# A helical minibinder against a Clostridium NIPSNAP protein

An arginine stands out from one helix of this Clostridium NIPSNAP protein, its positive charge bordering a patch of methionine, leucine and isoleucine. The binder is a 65-residue miniprotein. All structures and binding effects described here come from computation, with no measurement behind them.

Target: MFQLRTYTLASEEAAKIYLDIHWARHLKSLSKYGIKVHGVFLAKETNLAQVVALVSYEEGASISEVNAAYMKSPDLRADMEGFNIEDIISVDEILLEEAKYFQMEDDSRK

Starting binder: MSREEILREVKREFEELMRRYAANKEKREEIESAWFYFLYQYRKGKNAEAVREEFYEEVEEIVSQ

Backbone model:
């Protein structure tokens, strides 16, 4: 199951810090929760400061339960250390269906 | 009542709890996690009254230990 996550930040500076520092930490920690990161990006040429991440969840996972477990965890607190979490002003999550003719380059299911 | 008023209320309570438990690292960490989860749900657009009630319930469990 794939999900597109869009984080709107209070400023371009906050978005860059979130991408460069805190998403690097998320990349290391999210695998404990069965979340694979396929890409994380800074939105460009827009009037919104946004970080976009494409993720997937293990087959049969409850996305809501997995995210709740992570969000309540010491891993989240460590990942967000030094960042003003209130600078994240909205989170948009869109569940995605893969096109039948394309599979994401991914060998993590081994 | 409004989403913004609820956010200000919960933030004020979170800040008071962090001051009250300043010397108790374990409770501070748990309270901070409850605050992060409240913000996550609030920023996703979930019902603010419901998310506030969840926060208060979680905090009550934390502080009663």
């Amino acid at each position: 199951m794939f999900q597109l996550r869009t984080y709107t930040l209070a400023s371009e500076e906050a978005a860059k810090i979130y991408l460069d520092i805190h998403w690097a930490r998320h990349l290391k920690s999210l695998s404990k929760y069965g979340i694979k990161v396929h890409g994380v990006f800074l939105a460009k040429e827009t009037n919104l400061a946004q970080v976009v991440a494409l993720v997937s969840y293990e087959e049969g996972a409850s996305i809501s339960e997995v995210n709740a477990a992570y969000m309540k965890s010491p891993d989240l607190r460590a990942d967000m250390e030094g960042f003003n979490i209130e600078d994240i002003i909205s989170v948009d999550e869109i569940l995605l269906e893969e096109a039948k003719y394309f599979q994401m380059e991914d060998d993590s299911r081994k | 009542m409004s989403r913004e008023e609820i956010l200000r209320e919960v933030k004020r309570e979170f800040e008071e709890l962090m001051r009250r438990y300043a010397a108790n690292k374990e409770k501070r960490e748990e309270i901070e996690s409850a605050w992060f989860y409240f913000l996550y749900q609030y920023r996703k657009g979930k019902n603010a009254e419901a998310v506030r009630e969840e926060f208060y319930e979680e905090v009550e469990e934390i502080v009663s230990q």

The binder's second helix makes nearly all the contacts, running from the target's Arg77 past Met71 and Ile85 to a strand carrying Val91 and Glu93. Each mutant is made from, and compared with, the best design so far, called the parent.

## Arg77 and the Met71 surface

E29L replaces the binder's Glu29, which forms a salt bridge with the target's Arg77. With this substitution, the binder is predicted to bind less strongly. Leu29 still touches Arg77 and a backbone hydrogen bond appears, but these apparently do not make up for the lost charge pair.

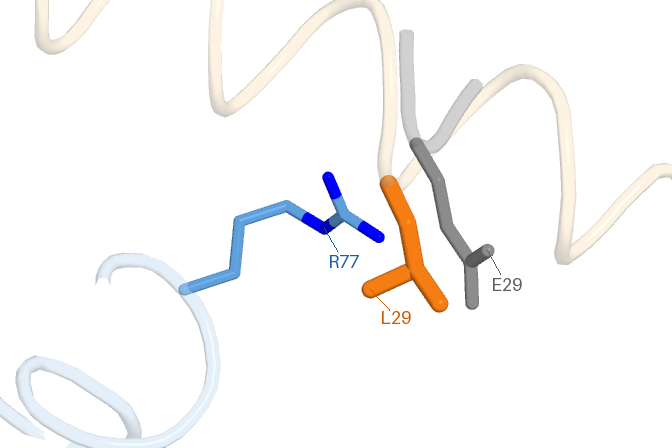
E29L beside the target's Arg77, with the old side chain gray, the new one orange and target residues blue. Throughout, dashed lines are the polar contacts of just the one model drawn; the description keeps to bonds found in a majority of the models.

S33N/Y37E/Y40E/K44R changes four binder residues. Ser33 hydrogen-bonds to the target's Arg77 and Lys72 backbone, Tyr37 covers Ala68, Met71 and Lys72, Tyr40 touches Met71 and hydrogen-bonds to Glu93, and Lys44 meets Val91 and pairs with Glu93. In the model, this mutant performs far worse than the parent. It cannot be placed reliably on the target. Two acids facing a largely nonpolar surface are a plausible cause, though no one substitution is isolated.

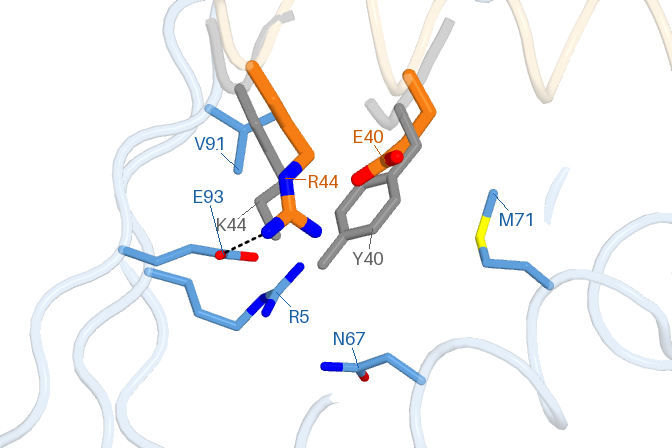
Y40E and K44R with the target's Met71, Val91 and Glu93.

Y40G removes the binder side chain that spans the target's Met71 and Glu93. The computed affinity falls sharply, and no dependable binding arrangement emerges. Glycine probably leaves a gap at the interface and may also loosen the helix.

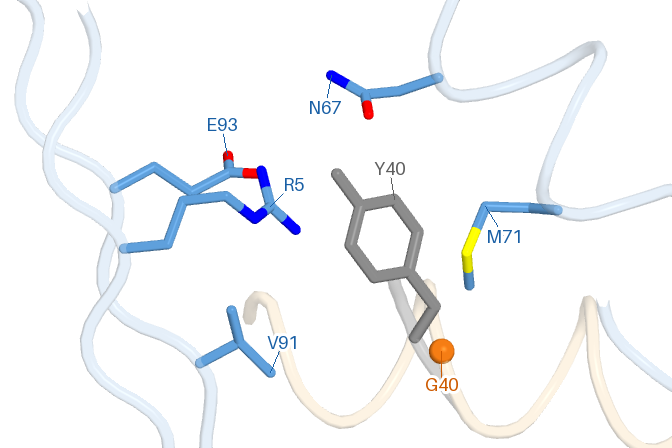
Y40G near the target's Asn67, Met71 and Glu93.

E29D shortens the binder's acidic partner for Arg77 by one carbon. The model indicates improved binding. Asp29 keeps the same contact and salt bridge, so the contacts do not explain the gain, although a shorter chain may lose less freedom on pairing. This mutant becomes the parent.

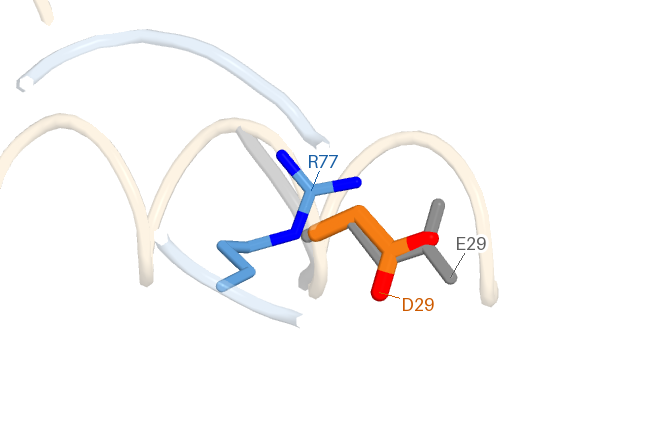
E29D beside the target's Arg77.

Y40A trims the binder's tyrosine at Met71 and Glu93 to a methyl group. The prediction is a large loss in affinity. Ala40 only grazes Met71, and a new contact between the binder's Leu39 and the target's Glu86 does not compensate. Since alanine suits helices, missing bulk is the likelier problem shared with glycine.

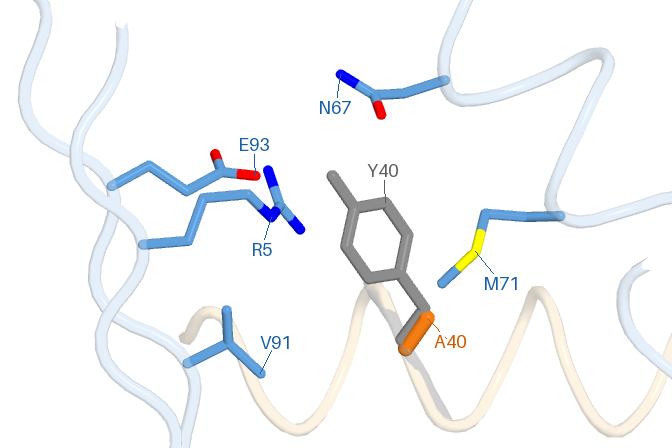
Y40A near the target's Asn67, Met71 and Glu93.

E32M/S33A/Y37W/L39V alters the binder's Glu32 against Arg77, Ser33 at Lys72 and Arg77, Tyr37 over Ala68, Met71 and Lys72, and Leu39 against Ile85. Predicted affinity is down by a wide margin. Met32, Trp37 and Val39 keep their predecessors' partners, while Ala33 merely touches Arg77. The lost serine hydrogen bonds may matter, but so may the fit of the other three.

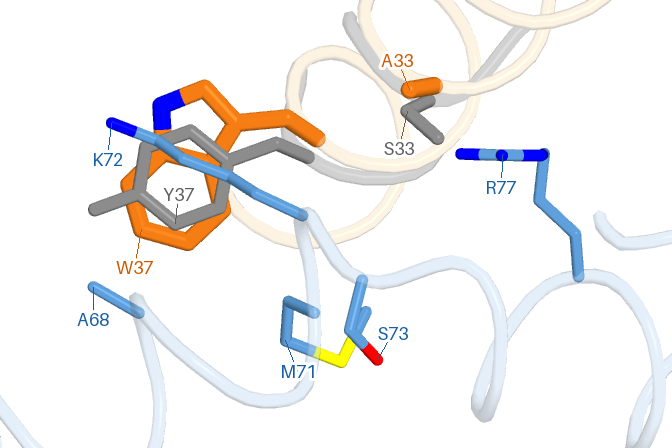
Y37W and S33A with the target's Ala68, Met71, Lys72 and Arg77.

## The two ends of the site

K44L replaces the binder's Lys44, which lies against the target's Val91 and forms a salt bridge with Glu93. The mutant is expected to bind about as strongly as the parent. Leu44 touches both residues without the charge, suggesting that the salt bridge adds little or that nonpolar contact offsets it. Lys44 stays.

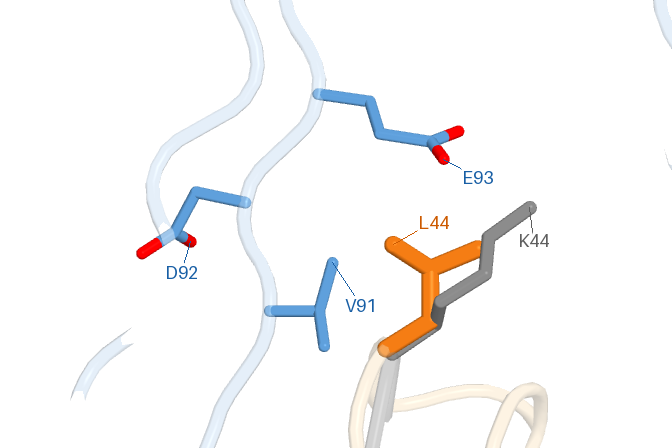
K44L beside the target's Val91 and Glu93.

E32Q neutralizes the binder's Glu32, which rests against Arg77. This mutant is modelled as roughly on par with the parent and is not carried forward. Gln32 keeps the contact, and the glutamate had no salt bridge to lose.

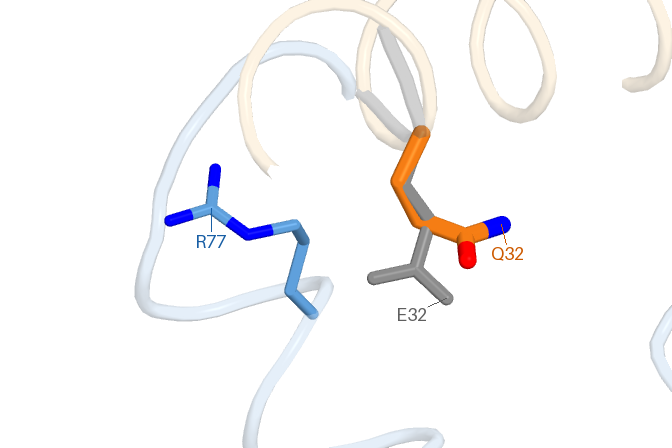
E32Q beside the target's Arg77.

K11R/F36E/R43F/K44I changes the binder's Lys11, paired with Glu86; Phe36, against Leu76, Arg77 and Ile85; Arg43, which runs along Ile88 to Val91 and hydrogen-bonds to their backbone; and Lys44, at Val91 and Glu93. The predicted affinity drops steeply. The model finds no convincing complex. A charge in the nonpolar seat of Phe36 and the loss of Arg43 are both suspects, neither tested alone.

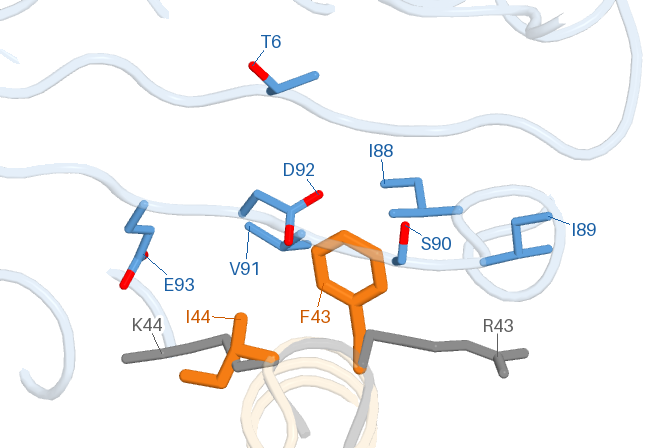
R43F and K44I, laid onto the earlier design's pose, along the target's Ile88 to Glu93.

## Glu86 and the central patch

K11H replaces Lys11, on the binder's first helix, which forms a salt bridge with the target's Glu86. The calculation points to impaired binding. His11 makes a hydrogen bond to Glu86, but being shorter and mostly uncharged, it is probably a weaker partner for the acid.

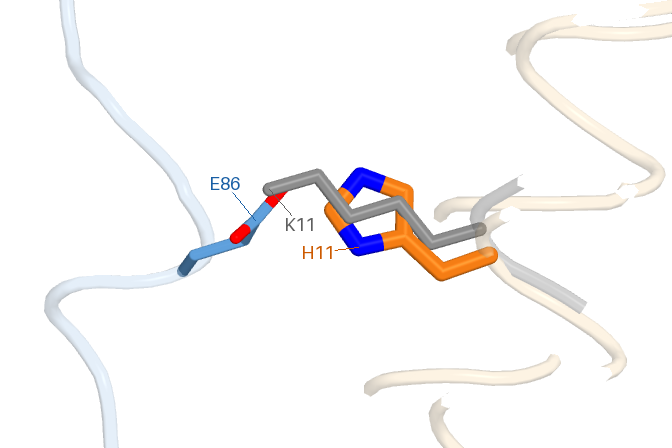
K11H beside the target's Glu86.

K11L/E32R/L39Y/R43F alters the binder's contacts with Glu86, Arg77, Ile85 and the Ile88 to Val91 stretch, respectively. The mutant shows a large computed loss in affinity, and its position on the target is uncertain. It removes a salt bridge, sets a positive charge near Arg77 and gives up Arg43, any of which could contribute.

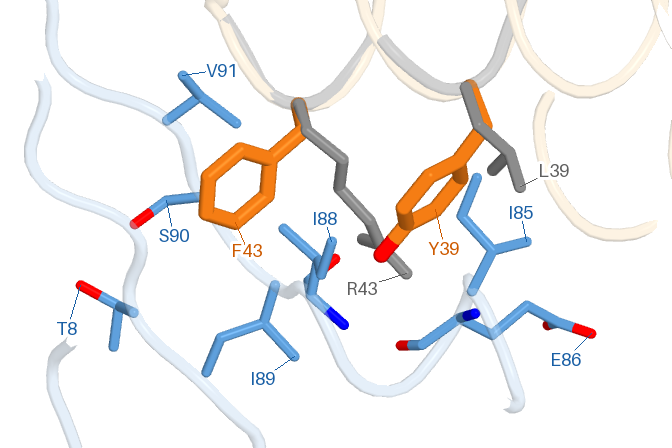
R43F and L39Y, laid onto the earlier design's pose, near the target's Ile85, Glu86 and Ile88 to Val91.

Y37D puts a small acid in place of the binder's ring over Ala68, Met71 and Lys72. Predicted affinity is down. Asp37 hardly reaches Met71, and the binder's Ser33 loses its hold on Lys72. Leu39 picks up the target's Glu86 and Tyr40 its Val91, but these seem a poor exchange for the ring's coverage.

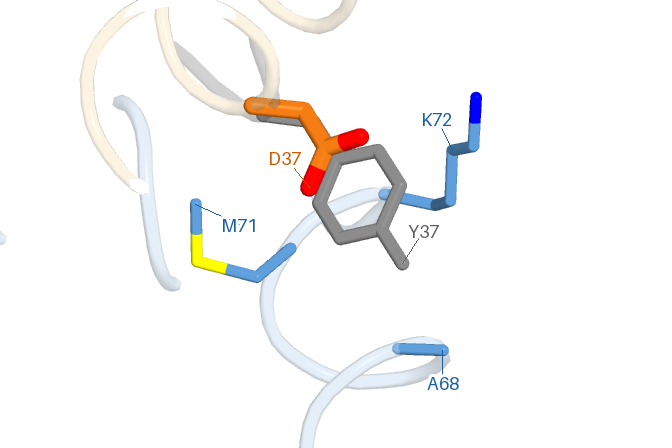
Y37D with the target's Ala68, Met71 and Lys72.

L39Y enlarges the binder's Leu39, whose only partner is the target's Ile85. The mutant is predicted to bind much more strongly. Tyr39 touches Ile85, Glu86 and Ile88 and hydrogen-bonds to the backbone of the last two, probably anchoring this edge of the site. Elsewhere on the binder, Tyr40 trades its Glu93 hydrogen bond for contacts with Leu76 and Ile88, Arg43 gains a bond to the Ile89 backbone, and Ser33 lets go of Lys72. This becomes the parent, and it suggests that the loss with K11L/E32R/L39Y/R43F arose from the accompanying substitutions.

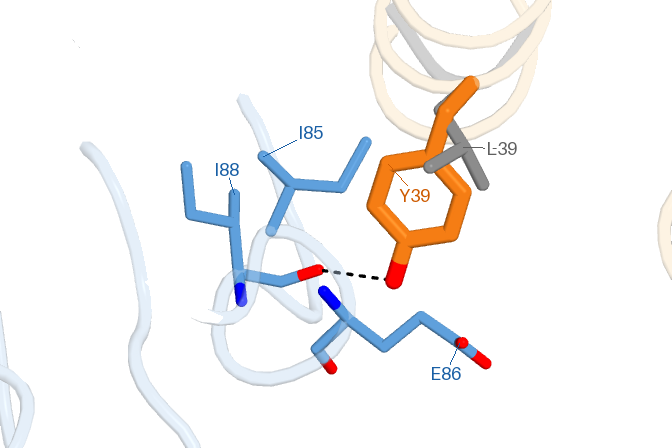
L39Y with the target's Ile85, Glu86 and Ile88.

Y39M exchanges that ring, with its two backbone hydrogen bonds, for a flexible nonpolar chain. In the model, it performs worse than the parent. Met39 touches Ile85 and Glu86 but loses Ile88 and both bonds, while Ser33 and Tyr40 regain their earlier hydrogen bonds. Like leucine, methionine lacks the ring and hydroxyl that appear to suit this spot. Tyr39 stays.

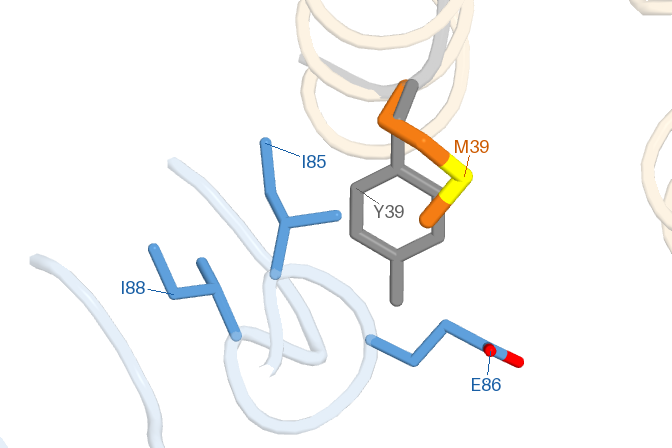
Y39M with the target's Ile85, Glu86 and Ile88.

## From Glu93 to Arg77

K44L, now on the Tyr39 parent, again removes the lysine that touches Val91 and pairs with Glu93. The computed affinity holds about steady. Leu44 keeps both contacts, while the binder's Tyr40 leaves Leu76 and Ile88 for the target's Tyr7, Val91 and Glu93. The salt bridge again looks dispensable, and the parent is unchanged.

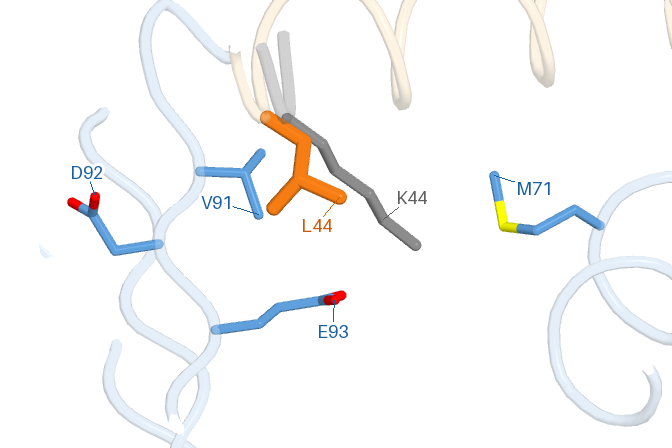
K44L with the target's Met71, Val91 and Glu93.

E32Q/F36Y/Y40L/Q41E changes the binder's Glu32 at Arg77, Phe36 at Leu76, Arg77 and Ile85, Tyr40 at Met71, Leu76 and Ile88, and Gln41, which has no steady partner. The model indicates improved binding. Gln32 stays against Arg77, Tyr36 adds Met80, Leu40 touches Met71, Leu76 and Ile85, and Glu41 reaches Met71. The binder's Lys44 also comes near the target's like-charged Arg5. Fuller coverage of the nonpolar patch may explain the gain, but no single substitution can be credited. All four are kept.

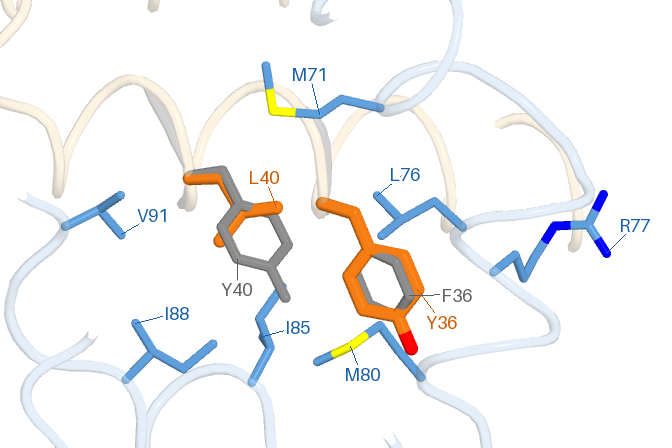
Y40L and F36Y with the target's Met71, Leu76, Arg77, Met80 and Ile85.

## What the target wants

The best design is E29D/E32Q/F36Y/L39Y/Y40L/Q41E, predicted to bind far better than the starting binder, with a confidently modelled interface.

Final binder: MSREEILREVKREFEELMRRYAANKEKRDEIQSAWYYFYLEYRKGKNAEAVREEFYEEVEEIVSQ

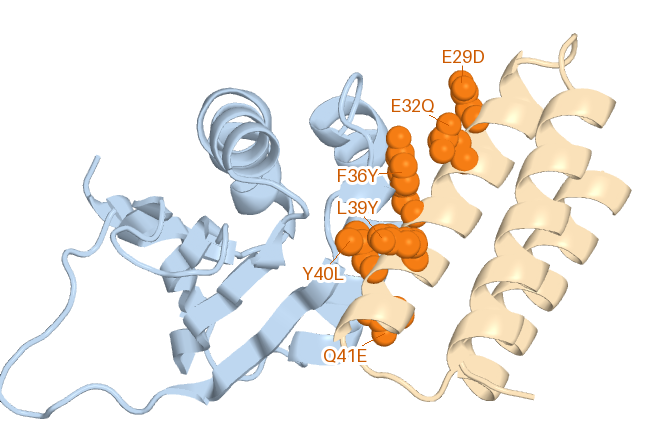
The final complex, with the target pale blue, the binder pale orange and side chains that differ from the start as orange spheres.

The predictions favor large side chains at the center of the binder's second helix. Tyrosine at 39 gives the largest gain, reaching the backbone of the target's Glu86 and Ile88. Position 40 needs bulk against Met71, supplied by tyrosine or, in the final combination, leucine. Tyr37 covers Ala68, Met71 and Lys72, and an aromatic ring at 36 sits against Leu76 and Ile85, though that position was never varied alone.

Around this center, the predictions favor two charge pairs: an acid at binder position 29, preferably aspartate, for Arg77, and lysine at 11 for Glu86. Ser33 and Arg43 are prudent to keep, although they were only changed in combinations. Position 32 tolerates glutamine and 44 tolerates leucine. The changes to avoid are glycine or alanine at 40, aspartate at 37, and removing the charge at 11 or 29.